# Reshaping a minibinder against a VapC toxin

The starting design was a 69-residue minibinder that laid its first two helices against a type II toxin-antitoxin system VapC family toxin from an unclassified Azospirillum.

Target sequence: MTCVIDASVALKWFVDEEGSLRARSLVASGMDLIAPDLVVAEVCNAAWRLVRVNVLPEGEEVRIANRIGLAFSRLWPLDGLAPLAVSMARELGHPIYDCFYLALAEREMCRVATADLRFIERVAGSPWQDRIVHLEAFPA

Starting design: MDKFKRRVKFLLENPNITREEARKLVEAFLKLAKDDPKKEKIVLEIVKDKLGGISEEEFKKIIEEVKKQ

Predicted starting complex, target first:
Amino acid sequence: MTCVIDASVALKWFVDEEGSLRARSLVASGMDLIAPDLVVAEVCNAAWRLVRVNVLPEGEEVRIANRIGLAFSRLWPLDGLAPLAVSMARELGHPIYDCFYLALAEREMCRVATADLRFIERVAGSPWQDRIVHLEAFPA
Amino acid sequence: MDKFKRRVKFLLENPNITREEARKLVEAFLKLAKDDPKKEKIVLEIVKDKLGGISEEEFKKIIEEVKKQ
């Protein structure tokens, strides 16, 4: 079984916050975890910001950068996803970065696991409403 | 095998993991191992390094509990 992981869930692997135990359980679940390679940029940027505001210790952003790819069965290049991601962004009126995750889920006939309720709400009622699911739907 | 070992190390080499969380993750990985002795050995070796030397007897008990579900 395959699942697309967005940056909101992947960041929880490295920080102790709500949903972190559930996000880590996904890694031990036996599912194939995939994402657009954009996830690396997003997680690294989030980690860098958290260090700047003293939520994470100095150096942790480097450790995260070295480890983020290890949890994934595959990271997909953005180039092949871009036409569908743009089409989705136009229909949803939603920022294109999130739509790359949704495009991968559509292409791979699976779902995005996300902790971002606004993303879920934007996709609701669209043709892709069944391609996204909140992290809380997975067992801890 | 490379993917399995990588995921075990990824989760259990977290410096902030509690002993209780580590035990739950070990149980999940042992379920995933499906009685493969090579995979079980990988989990044991990493646990010994991270949890302060769980004994082979304690590990065998965890394996038996997992098999019972």

On binder helix 1, Phe10 and Leu11 covered a largely hydrophobic target patch around Trp13, Phe14 and Val27, flanked by polar contacts from binder Lys3, Arg6, Arg7 and Glu13. On helix 2, Glu21 formed a salt bridge with target Arg24, while Phe29 and Leu32 rested on target Ala28 and Gly30.

All structures and outcomes here were computed, not measured. Each variant was built from and compared with the working design, meaning the best one so far.

## K3E + G52P

Binder Lys3 formed a salt bridge with target Asp32, while loop residue Gly52 had no lasting target contact. Carrying K3E + G52P, the binder was about unchanged in predicted binding, and neither swap was kept. Glu3 sat near the like-charged Asp32 but hydrogen-bonded to target Ser73, and Pro52 stayed off the interface. The salt bridge appeared dispensable.

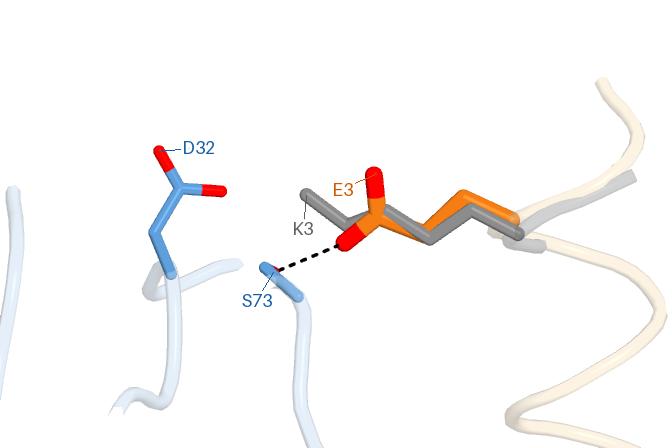
K3E beside target Asp32 and Ser73, with the old side chain gray, the new one orange and target residues blue. Throughout, dashed lines are the polar contacts of just the one model drawn; the text counts only contacts that most of the models share.

## L11H + P15E

Binder Leu11 lay against target Arg24, Val27 and Ala28, and Pro15 grazed target Arg63. L11H + P15E rendered the binder less potent in predicted binding and was dropped. The variant could not be placed reliably on the target. Polar histidine may have suited the patch poorly, but either swap could have been responsible.

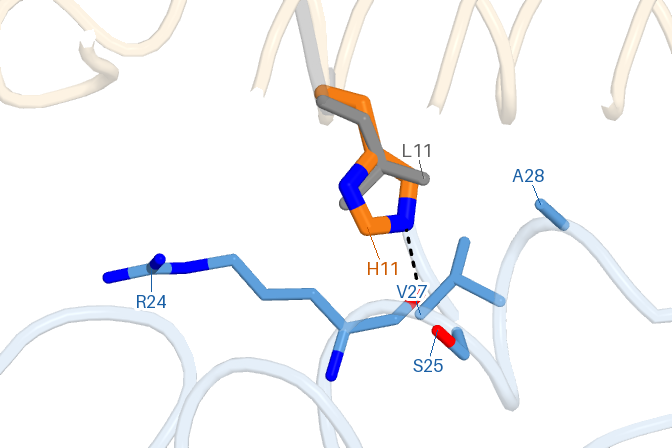
L11H with target Arg24, Val27 and Ala28.

## F10K + L25F

Binder Phe10 nestled among target Trp13, Phe14, Val27, Arg67 and Ala71, while Leu25 brushed target Arg24 and Ala28. Set against the working design, F10K + L25F was predicted to be a far weaker binder and was discarded. No dependable arrangement emerged. Burying a lysine charge is usually costly, though the extra bulk at binder position 25 may also have mattered.

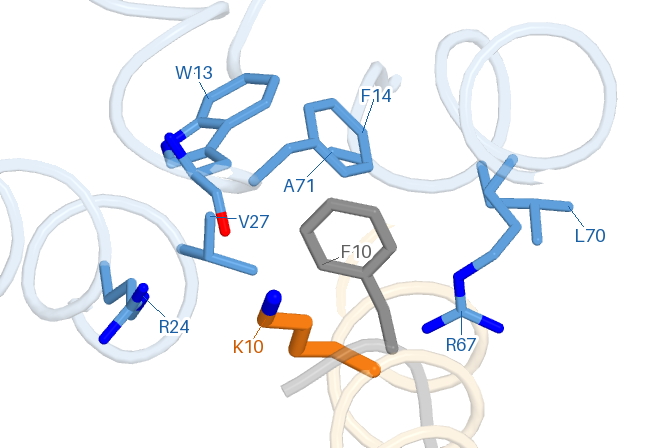
F10K, overlaid on the earlier design's pose, with target Trp13, Phe14 and Val27.

## R7H + L32E

Binder Arg7 leaned on target Val27 and hydrogen-bonded to Ser73 and the Val27 and Met31 backbone. Binder Leu32 touched target Gly30. With R7H + L32E, modelled binding was essentially unchanged, so the working design stood.

His7 contacted target Val27 and Ala71 and hydrogen-bonded to their backbone, and Glu32 still met Gly30. Binder Lys3 and Arg6 gained bonds to the target backbone, while Glu21 neared the like-charged target Asp16. Histidine plausibly preserved enough of arginine's hydrogen bonding.

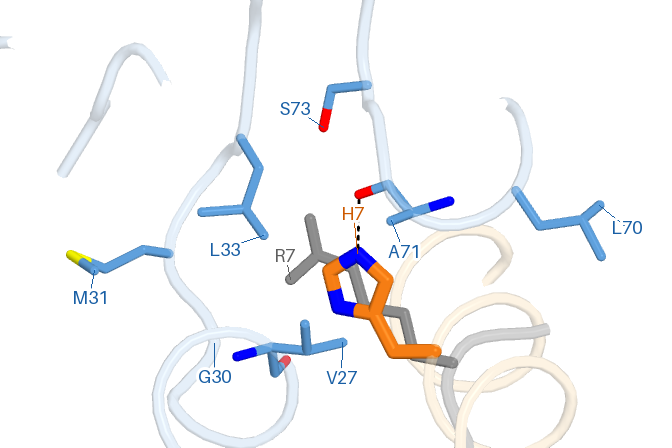
R7H with target Val27, Met31, Ala71 and Ser73.

## F10V + E13R

Binder Phe10 occupied the hydrophobic patch, while Glu13 formed a salt bridge with target Arg67 and bonded through its own backbone to target Arg63. F10V + E13R lowered predicted affinity and was set aside. The resulting pose was too uncertain to read. Valine may have been too short, arginine may have repelled the target's arginines, or both.

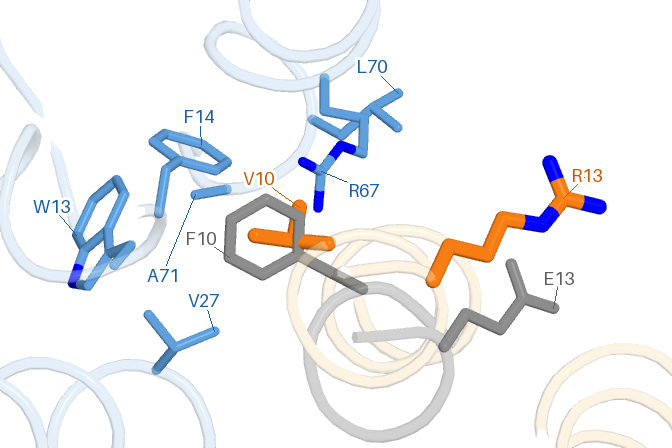
F10V + E13R with target Trp13, Phe14, Val27 and Arg67.

## F10L

Besides its side-chain contacts in the patch, binder Phe10 made a backbone hydrogen bond to target Arg67. The F10L variant was predicted to be a far stronger binder and became the working design.

Leu10 lost that bond but retained the packing partners and added target Leu70. Binder Arg6 gained a bond to the target Phe72 backbone, and Arg7 reached target Leu33 and the Ala71 backbone, although Leu11 left target Ala28. Leucine probably fitted better than the rigid ring, letting helix 1 settle.

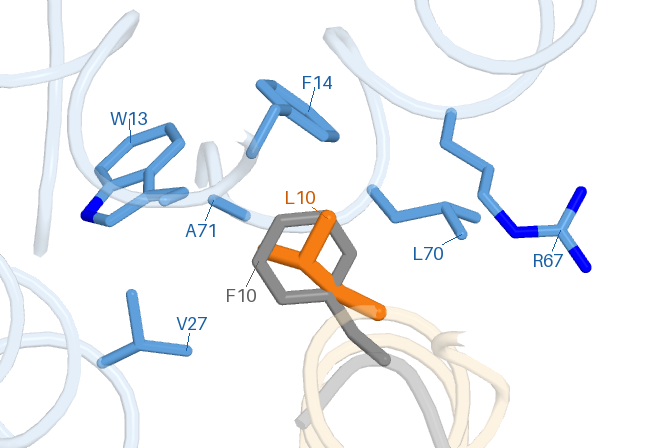
F10L among target Trp13, Phe14, Val27, Arg67, Leu70 and Ala71.

## A28H

The binder's Ala28, on helix 2, only skimmed the target's Ala28. Carrying A28H, the binder was greatly impaired in predicted binding, so alanine stayed. His28 made the same glancing contact, while binder Asn14 gained a bond to the target Trp13 backbone and Ile17 met target Arg24. These contacts did not explain the loss.

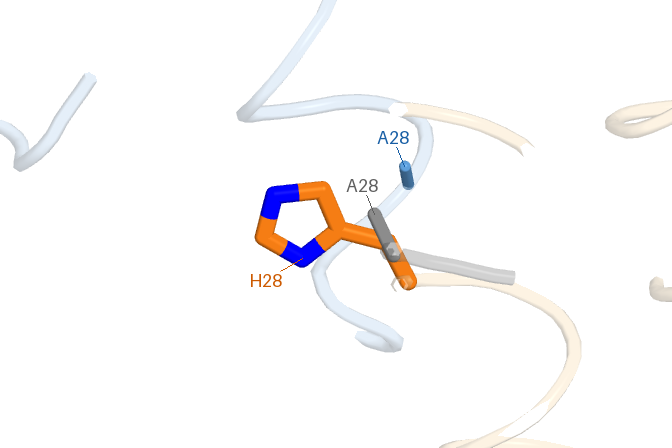
The binder's A28H swap opposite target Ala28.

## E13R

Binder Glu13 still paired with target Arg67 and bonded through its backbone to target Arg63. E13R made the binder much less potent in modelled binding and was not kept.

Arg13 scarcely reached Arg67. The adjoining binder loop gained contacts with target Trp13, Phe14 and Arg24, but Pro15 lost target Arg63. Placing a positive charge beside the target's arginines was the likely problem.

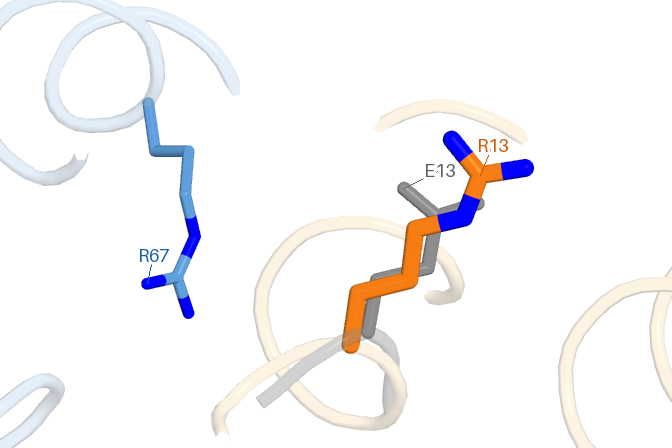
E13R with target Arg67.

## R7Y

Binder Arg7 now lay along target Val27 and Leu33 and hydrogen-bonded to the Met31 and Ala71 backbone. Against the working design, R7Y was computed to be a far weaker binder and was rejected. It had no trustworthy placement. A stiff aromatic ring probably could not reproduce arginine's reach to the backbone.

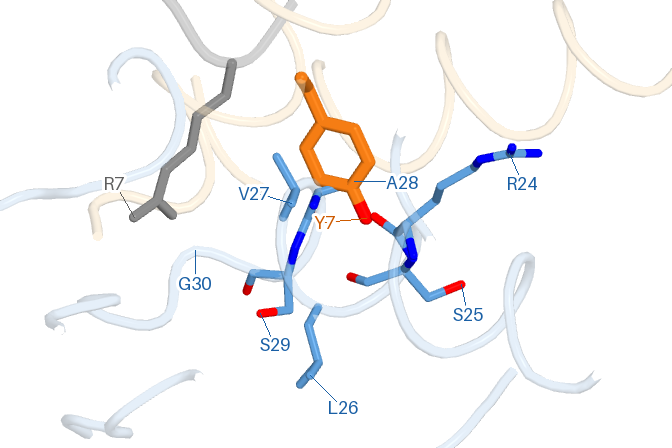
R7Y, overlaid on the earlier design's pose, with target Arg24 through Gly30.

## L10F + K24A

Binder Leu10 filled the hydrophobic patch, whereas Lys24 had no persistent target contact. With L10F + K24A, predicted binding fell sharply, and both swaps were dropped. New contacts could not be assigned reliably. The return of phenylalanine was the likelier cause, given the F10L result, although K24A was never tried alone.

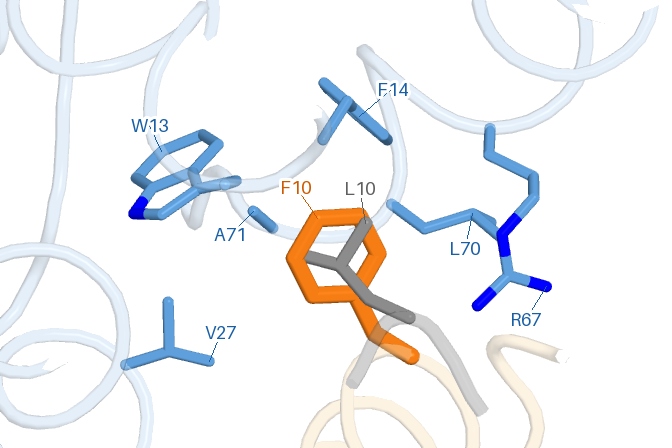
L10F with target Trp13, Phe14, Val27 and Leu70.

## F29M

Binder Phe29 rested on target Ala28. F29M left the binder far less potent in predicted binding, so phenylalanine remained.

Met29 still touched that alanine, as binder Leu11 now did again. Binder Arg7, however, traded its Leu33 contact and Ala71 backbone bond for target Gly30. The ring may have helped hold the helices in an arrangement that suited Arg7.

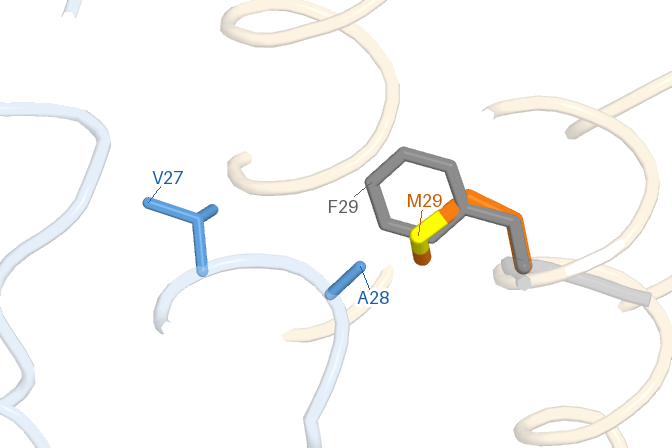
F29M with target Val27 and Ala28.

## R7I

Binder Arg7 combined packing against target Val27 and Leu33 with bonds to the target backbone. The R7I variant was expected to bind far more weakly and was discarded. Its position on the target was unresolved. Isoleucine's side chain cannot donate hydrogen bonds as arginine and histidine did, suggesting that hydrophobic contact alone was insufficient here.

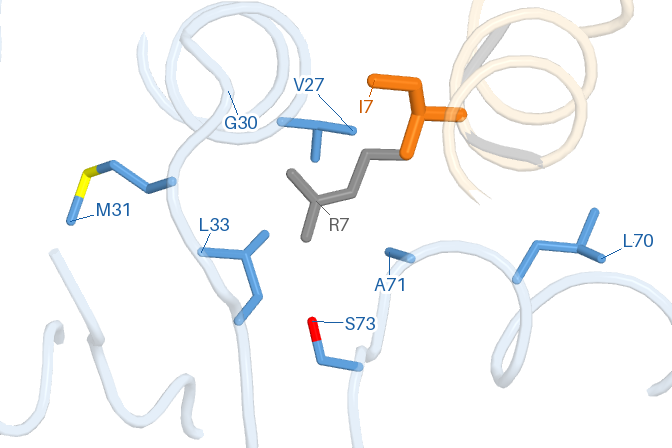
R7I with target Val27, Met31, Leu33 and Ala71.

## N16A + I17V

In the binder loop between helices 1 and 2, Asn16 grazed target Glu60 and Ile17 had no stable target partner. Carrying N16A + I17V, the binder improved in predicted binding, and both swaps joined F10L in the working design.

Ala16 settled on target Val15, and Val17 on target Arg24. Binder Asn14 bonded to the target Trp13 backbone, while Arg7 and Leu32 added packing with target Ala71 and Ser29, respectively. Binder Glu13 lost its salt bridge, and Glu21 was no longer near target Asp16. Smaller side chains perhaps let the loop lie closer, though neither swap could be credited separately.

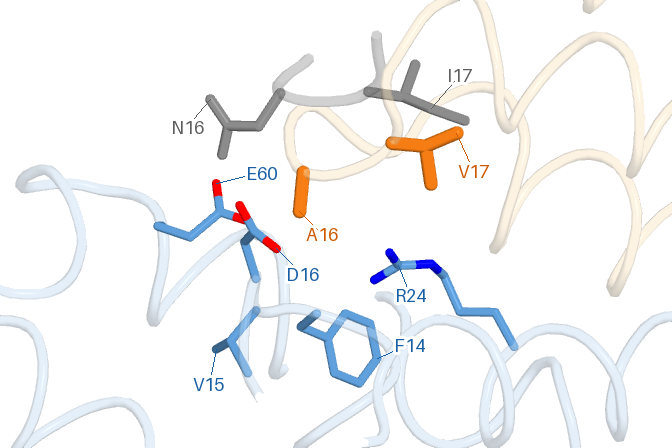
N16A + I17V with target Val15, Arg24 and Glu60.

## K3L

Binder Lys3 still held its salt bridge to target Asp32. K3L rendered the binder more potent in predicted binding and was carried forward. Leu3 gave up the charge pair and lay against target Ser73. Together with the tolerated charge reversal in K3E + G52P, this suggested that packing mattered more than charge here.

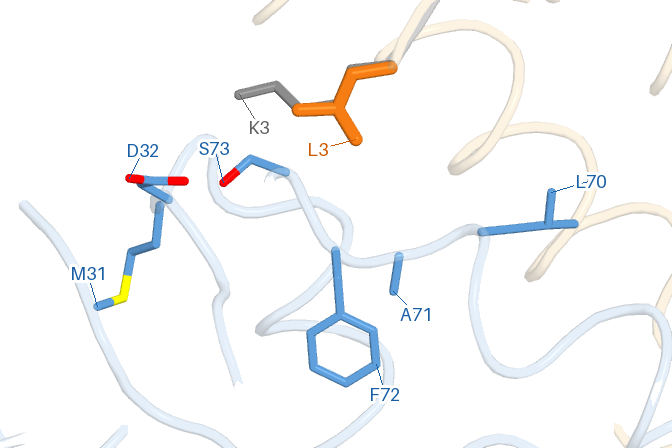
K3L with target Asp32, Phe72 and Ser73.

## R7E + A16S

Binder Arg7 touched target Val27, Leu33 and Ala71 and bonded to the Met31 and Ala71 backbone, while Ala16 sat on target Val15. Compared with the working design, R7E + A16S was predicted to be a much weaker binder and was dropped. No credible pose was found. Glutamate cannot normally donate hydrogen bonds to backbone carbonyls, a plausible cause, though serine may have contributed.

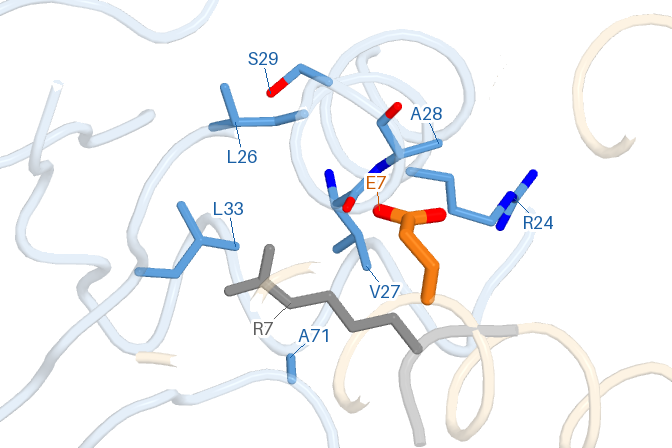
R7E, overlaid on the earlier design's pose, with target Val27, Leu33 and Ala71.

## L11V

Binder Leu11 spanned target Arg24 and Val27. With L11V, the binder was impaired in modelled binding, so leucine was retained.

Val11 reached only Val27. Binder Glu21 stopped packing against Arg24 and approached the like-charged target Asp16, while Leu25 picked up target Leu21 and Arg24. Valine was probably too short to cover the same surface.

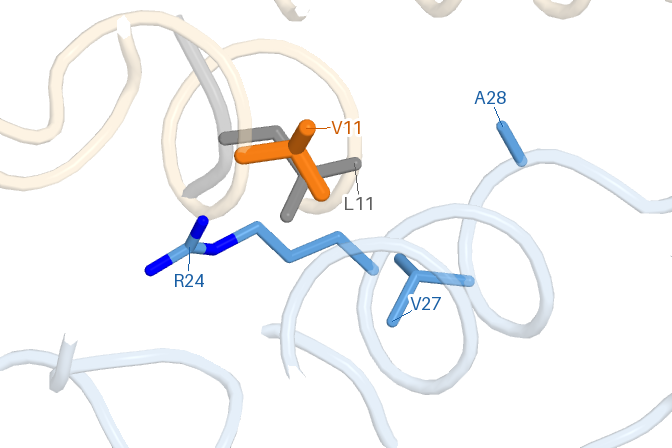
L11V with target Arg24, Val27 and Ala28.

## The final design

The best design carried K3L + F10L + N16A + I17V. It was predicted to bind far better than the start, with a confidently modelled interface.

Final sequence: MDLFKRRVKLLLENPAVTREEARKLVEAFLKLAKDDPKKEKIVLEIVKDKLGGISEEEFKKIIEEVKKQ

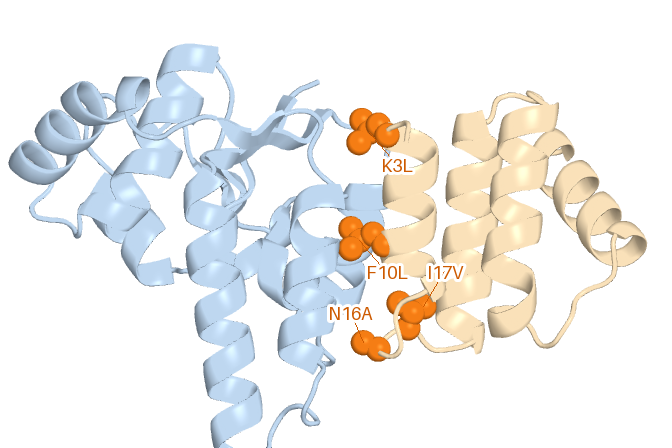
The final complex, with the target pale blue, the binder pale orange and side chains that differ from the start as orange spheres.

## What this target wants from a binder

The predictions favored an interface centered on binder helix 1. Leucine suited position 10, in the target's Trp13, Phe14 and Val27 patch, as well as position 11 across target Arg24 and Val27 and position 3 beside target Ser73. Arg6 and Arg7 supplied hydrogen bonds to the target backbone, with histidine tolerated at position 7 in a paired swap on the starting design.

In the binder loop, the predictions favored the small nonpolar pair Ala16 and Val17. On helix 2 they favored alanine at 28 and phenylalanine at 29, while Glu21 maintained its salt bridge to target Arg24.

They disfavored tyrosine or isoleucine at binder position 7, phenylalanine at 10, valine at 11, arginine at 13, histidine at 28 and methionine at 29. Glutamate at 7, lysine or valine at 10 and histidine at 11 also looked unfavorable, but were seen only alongside other swaps.